The starting design was a 126-residue nanobody directed at a DUF1330 domain-containing protein from Rhodospirillales. All structures and outcomes described here were computed, and none was measured in an experiment.

Target sequence: MSAYMIFDVRRGDDRDAMKPYGEKVMSTLEPYGGKIIAASDDVVVREGDWDFDRILIVEFPSMEAAQAWYDSPEYQEILPIRLKANSDQMVIVDGLSAD

Starting nanobody: EVQLQASGGGLVQAGGSLRLSCAASGRTYFIITMAWFRQAPGKEREFVTAIRWSGTTTSYTDSVKGRFTISRDNAKNTVYLEMNSLKPEDTAVYYCATDNVWRPGPPGEPNSYDYWGQGTQVTVSS

Predicted starting complex, target first:
Amino acid sequence: MSAYMIFDVRRGDDRDAMKPYGEKVMSTLEPYGGKIIAASDDVVVREGDWDFDRILIVEFPSMEAAQAWYDSPEYQEILPIRLKANSDQMVIVDGLSAD
Amino acid sequence: EVQLQASGGGLVQAGGSLRLSCAASGRTYFIITMAWFRQAPGKEREFVTAIRWSGTTTSYTDSVKGRFTISRDNAKNTVYLEMNSLKPEDTAVYYCATDNVWRPGPPGEPNSYDYWGQGTQVTVSS
Repeated sequence: MSAYMIFDVRRGDDRDAMKPYGEKVMSTLEPYGGKIIAASDDVVVREGDWDFDRILIVEFPSMEAAQAWYDSPEYQEILPIRLKANSDQMVIVDGLSAD
Repeated sequence: EVQLQASGGGLVQAGGSLRLSCAASGRTYFIITMAWFRQAPGKEREFVTAIRWSGTTTSYTDSVKGRFTISRDNAKNTVYLEMNSLKPEDTAVYYCATDNVWRPGPPGEPNSYDYWGQGTQVTVSS
């Protein structure tokens, strides 16, 4: 069943450093079935103390596909760009089975 | 990978109206924010207005509030700028721009936008 990557993509001080990442990341996701299903800078906080820049939700066909994407050579090649430039937070959660 | 085509500019008398269009092509599913900027001769490019993917969140620079309206047709991947009550100080080249979902930034800053159209001239005579 589906898995969901929930990503707080932070605004970095050097946006130019992130350009190569932004150009390539979707091509790394697509072979693993990753699809952006939500993205917003206008998160409505109803309760609690939440600090976001941009929330992204990416749906994968499975937790296995999501982990394979993260560990893929193609993604691992560009990941250091983001880790150096930003202080993002990201988790992946299992979806609930329909059957 | 996103290409933008701006159109609809022209010459108009003060108090008149124009409608600008900006059509996006390519990998448009990456777009969260579409915006209009303008640049008058000898001035820096300045923010005019922006609209989110949802079409419900908009922002406007103070000098155009109440006169300009941004809207979006997601089926056509096009944003529109309806400009009413035009003034000579609105004379500029108007540029449309879009961001990249993976590179968030404030809507009023030009470096928040990865993709830019060629612009369309708006001239308001007195």

With each chain numbered sequentially, the nanobody's CDR3 loop placed W102 among hydrophobic target residues, including F7, Y21, V25 and L56. Its neighbours D99, N100 and V101 bonded to target R54, while R103 reached target R15. CDR1 lay against the target helix bearing M26 and E30, and CDR2 met the target's acidic D41 and D42. Each mutant was compared with its parent, the best design up to that point.

## Mutant 1

R27N, I32Q and N111Y together were predicted to destabilize the complex greatly. In the parent, R27 paired with target E30, I32 rested on target A39 and R54, and N111 grazed target R15. The mutant could not be placed reliably, so its contacts offered no explanation.

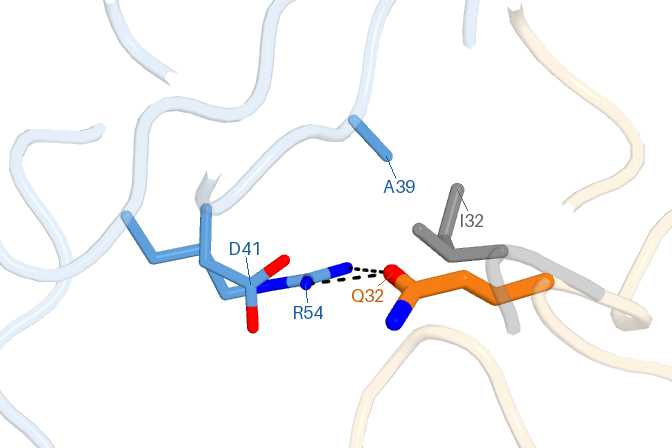
I32Q beside target A39, D41 and R54, with the old side chain gray, the new one orange and target residues blue. The close-ups each come from a single predicted structure, whose polar contacts are dashed; the text goes by what most predictions agree on, which may be fewer bonds.

## Mutant 2

Combining R27S, F30S, N100S and N111S was predicted to weaken binding. The small serines gave up the salt bridge to target E30, the packing against M26 and the contacts with G22, while position 111 remained marginal. Any of these losses could have contributed.

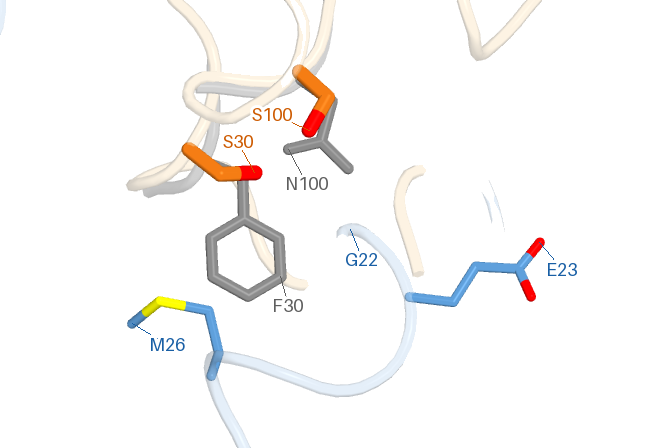
N100S and F30S near target G22, E23 and M26.

## Mutant 3

N100T alone came out behind in the prediction. Threonine kept the backbone hydrogen bond to target R54, but lost asparagine's packing against target G22 and its hydrogen bond to that residue's backbone. Glycine leaves the helix backbone exposed, and threonine was probably too short to reach it.

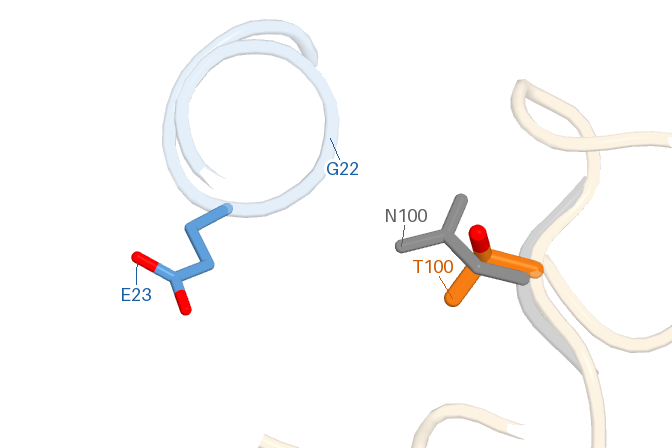
N100T near target G22 and E23.

## Mutant 4

The mutant carrying F30G, D99Y and P104V was inferior by the score. Glycine abandoned target M26, and tyrosine exchanged the salt bridge with target R54 for packing and hydrogen bonds to R54 and D41. Valine preserved proline's contacts with target V9, R11 and R54. Elsewhere, binder T57 lost its bond to target D42.

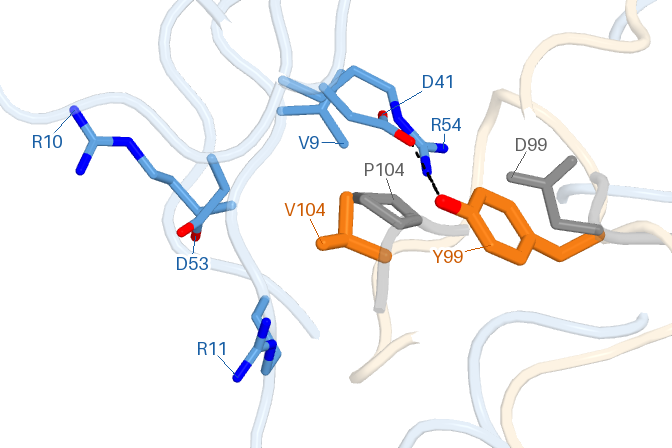
P104V and D99Y with target V9, R10, R11, D41, D53 and R54.

## Mutant 5

R27H, N100Y, R103M and P104F came out far behind in the prediction. They removed the side chains that met target E30, G22, R15 and V9, and put bulky rings on both sides of binder W102. No dependable structure emerged to show which change mattered.

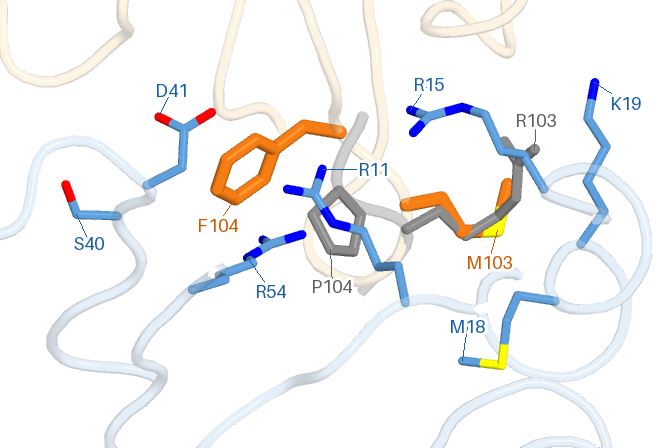
P104F and R103M with target R11, R15, M18, K19, S40, D41 and R54.

## Mutant 6

Y29S left predicted binding about unchanged and was not retained. Tyrosine had leaned on target M26, whereas serine made no lasting contact, suggesting that this CDR1 ring contributed little.

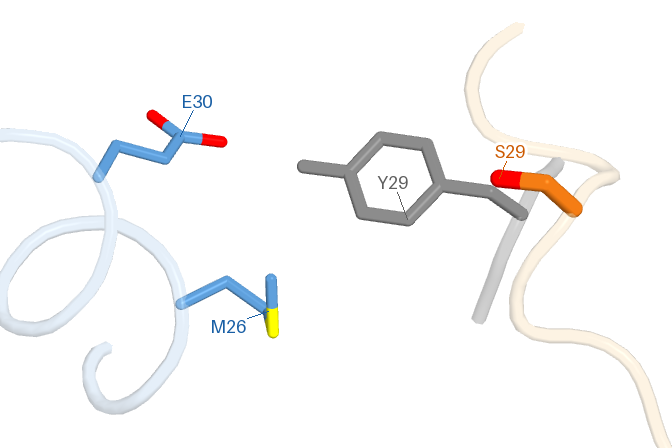
Y29S near target M26 and E30.

## Mutant 7

R103Q was predicted to weaken binding sharply. Glutamine touched target R15 and M18, but lacked arginine's hydrogen bond to the R15 backbone and its contact with K19. Binder N100 also lost its bond to target G22, and W102 its contacts with target M26 and L29, implying that position 103 helped seat the whole loop.

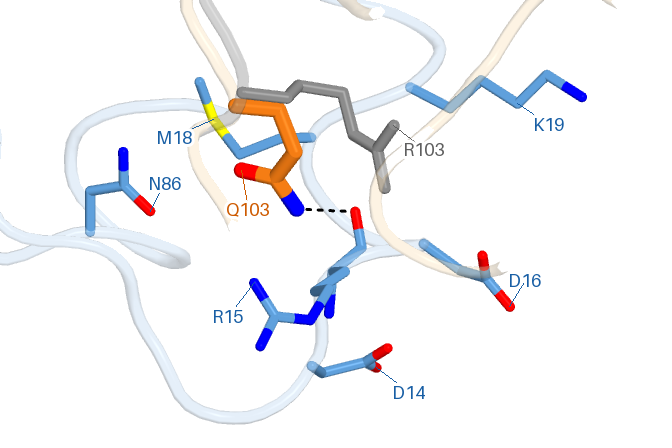
R103Q among target D14, R15, D16, M18, K19 and N86.

## Mutant 8

F30I was predicted to stabilize the complex, and this mutant became the parent. Isoleucine kept the contact with target M26, and binder R27 now joined it there. The smaller hydrophobic side chain may have let CDR1 settle closer, although binder R103 also came near the like charge of target R15.

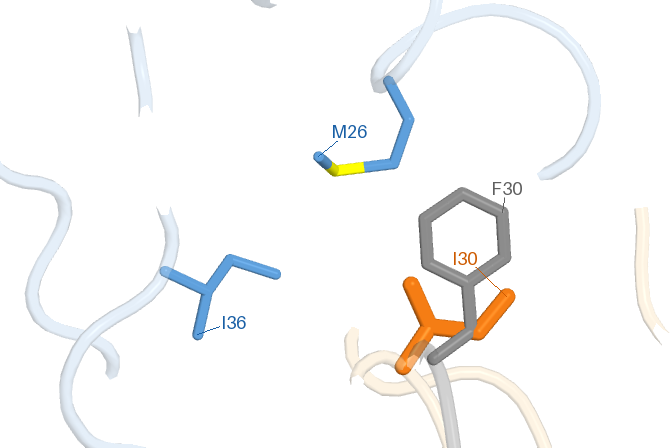
F30I beside target M26 and I36.

## Mutant 9

R103N was level with the parent by the score and was not adopted at this step. Asparagine gave up the contact with target K19, but kept the hydrogen bonds to R15 without the charge repulsion. Binder W102 gained contacts with target I36 and V58, and N111 bonded to target K19. Set beside the glutamine result, this suggested that bonding to the R15 backbone mattered more than positive charge.

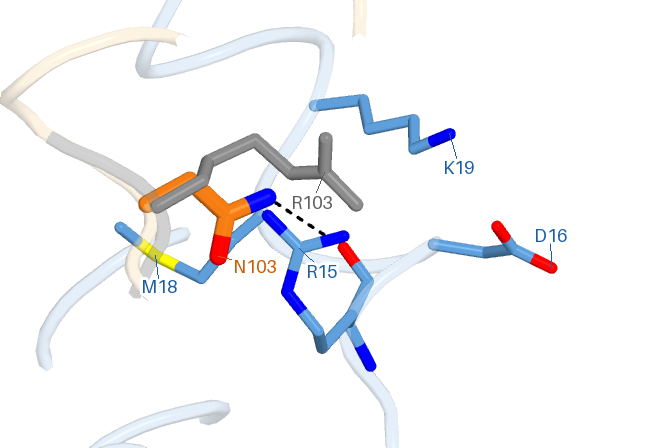
R103N with target R15, D16, M18 and K19.

## Mutant 10

I32V, V101A and R103N together came out ahead in the prediction and were carried forward. V32 still lay against target A39 and R54, while A101 kept its backbone bond to R54 but no longer touched target L56. N103 behaved as before. Since it had been neutral alone, the gain probably involved one or both of the shortened side chains, though the contacts did not show how.

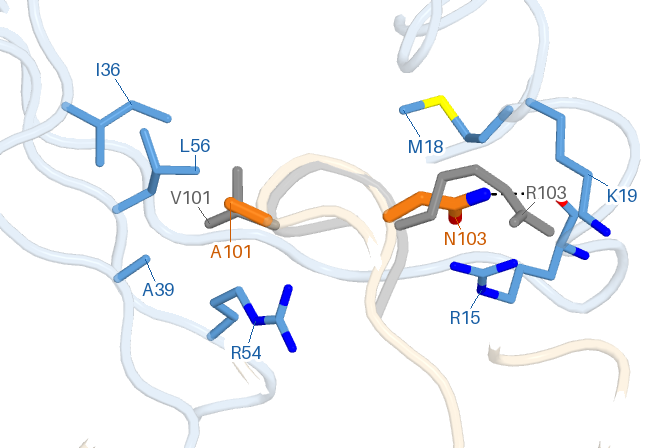
R103N and V101A with target R15, M18, K19, I36, A39, R54 and L56.

## Mutant 11

A large destabilization was predicted for V32L, T57G, N103A and D114E. The replacements removed the side chains bonding to target D42 and the R15 backbone, and lengthened both the residue over A39 and the acid paired with R15. The resulting placement was too uncertain to apportion the loss.

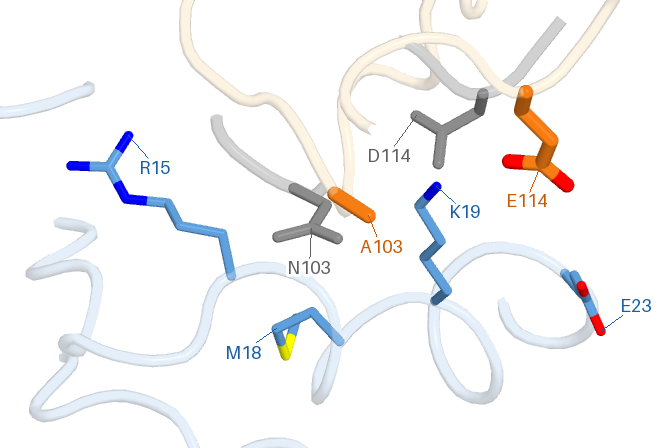
N103A and D114E near target R15, M18, K19 and E23.

## Mutant 12

P106V was predicted to destabilize the complex. Valine touched target R11 as proline had, but binder N111 lost its hydrogen bonds to target R15, D16 and K19, and binder D99 approached the like charge of target D41. Proline's rigid ring may therefore have served mainly to shape CDR3.

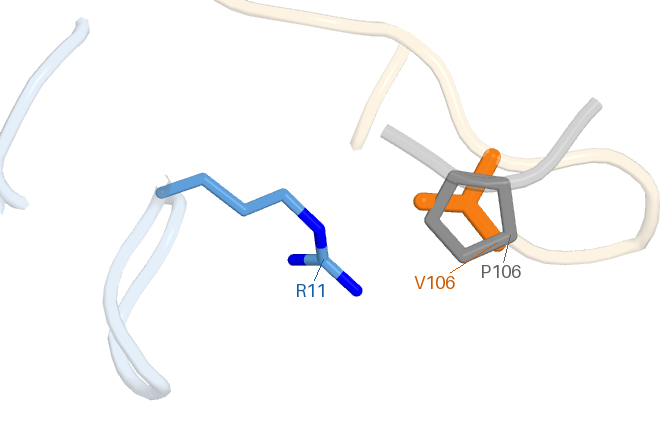
P106V beside target R11.

## Mutant 13

With V32Y, N100L, W102F and D114W, the design was inferior by the score. Tyrosine spread onto target S40 and D41, and phenylalanine kept most of tryptophan's contacts, missing target V58. Leucine could not hydrogen-bond to target G22, and W114 replaced the salt bridge to target R15 with packing. The added surface apparently did not repay these losses.

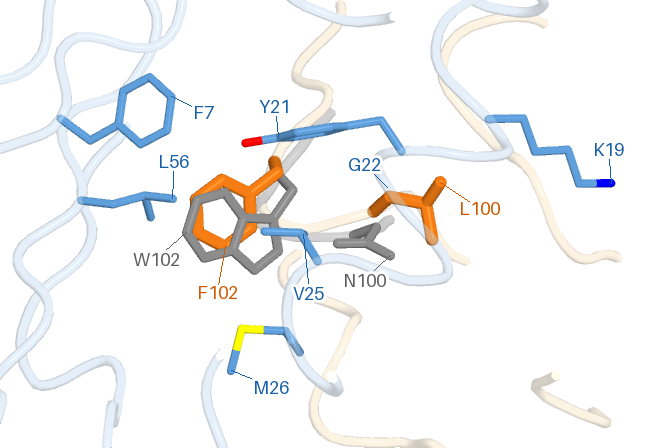
W102F and N100L with target F7, K19, Y21, G22, V25, M26 and L56.

## Mutant 14

Y29S, T33V, W53S and T56R were jointly predicted to strengthen binding, giving a new parent. S29 relinquished tyrosine's bond to target E30, V33 brushed target D41 and R54, and position 56 remained free of stable contact. Unlike the tryptophan, S53 bonded to the backbone of target A39. Binder S54 gained a bond to target D42, and R52 traded its salt bridge with target D41 for a bond to that residue's backbone. A closer fit of CDR2 was a plausible cause, though no replacement could be credited alone.

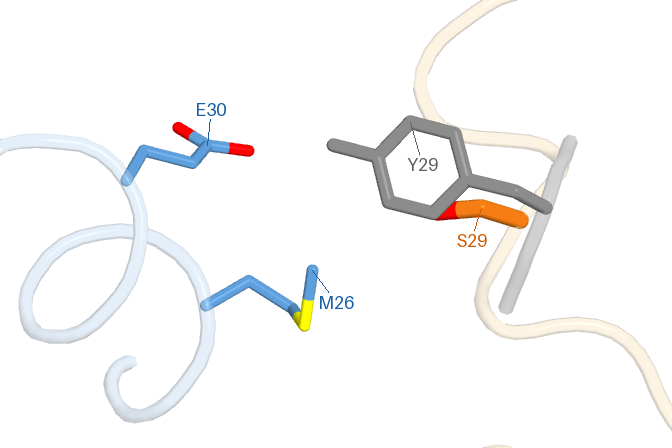
Y29S beside target M26 and E30.

## Mutant 15

S54L, T57I, S112N and D114N fell far behind in the prediction. The hydrophobic replacements forfeited their hydrogen bonds to target D42, and binder S53 lost its bond to target A39. N112 gained a hydrogen bond to target R15, but neutral N114 lost the salt bridge there. Both polar patches thus seemed sensitive, although their effects were not separated.

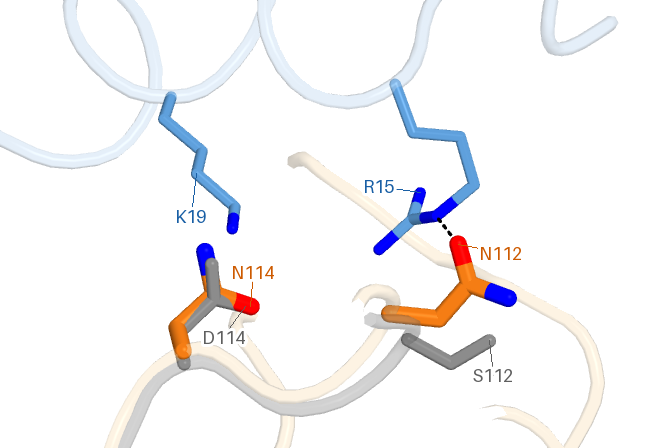
S112N and D114N near target R15 and K19.

## Mutant 16

S112G made no appreciable difference to predicted binding and was not kept. Serine had only skimmed target R15. Glycine bonded to it through the backbone, while binder N103 lost a bond to the same residue, perhaps an even exchange.

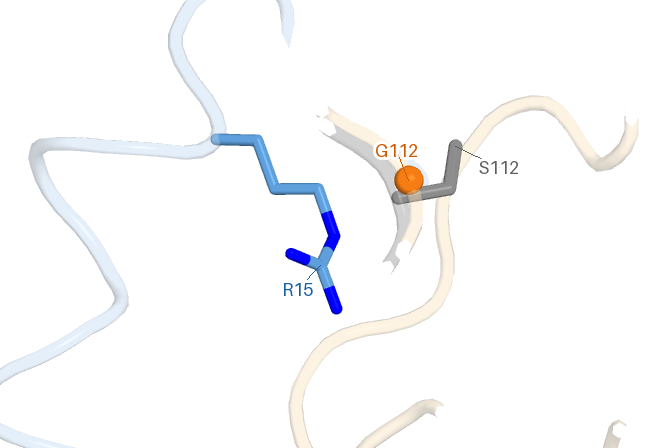
S112G beside target R15.

## The final design and the target's preferences

Mutant 14 was the best design, far superior to the start by the score, with a confidently modelled interface. It carried Y29S, F30I, I32V, T33V, W53S, T56R, V101A and R103N.

Final nanobody: EVQLQASGGGLVQAGGSLRLSCAASGRTSIIVVMAWFRQAPGKEREFVTAIRSSGRTTSYTDSVKGRFTISRDNAKNTVYLEMNSLKPEDTAVYYCATDNAWNPGPPGEPNSYDYWGQGTQVTVSS

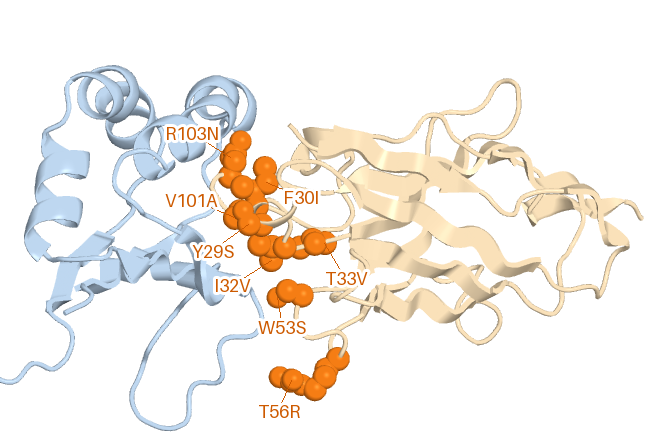
The final complex, with the target pale blue, the binder pale orange and side chains that differ from the start as orange spheres.

The predictions favored a large aromatic residue at binder position 102, filling the target's hydrophobic pocket around F7, Y21, V25 and L56, although tryptophan was never replaced alone. Around it, they favored asparagine at 100 to reach target G22, asparagine or arginine at 103 to bond to the target R15 backbone, and proline at 106. Threonine at 100, glutamine at 103 and valine at 106 each weakened predicted binding.

In CDR1, isoleucine at 30 suited target M26, compact valine at 32 fitted over target A39, and position 29 needed no ring. Combined replacements gave less certain support for small hydroxyl side chains at 53, 54 and 57, facing target A39 and D42, and for the salt bridges from binder R27, D99 and D114 to target E30, R54 and R15. Overall, the predictions argued against exchanging these polar partners for hydrophobic bulk.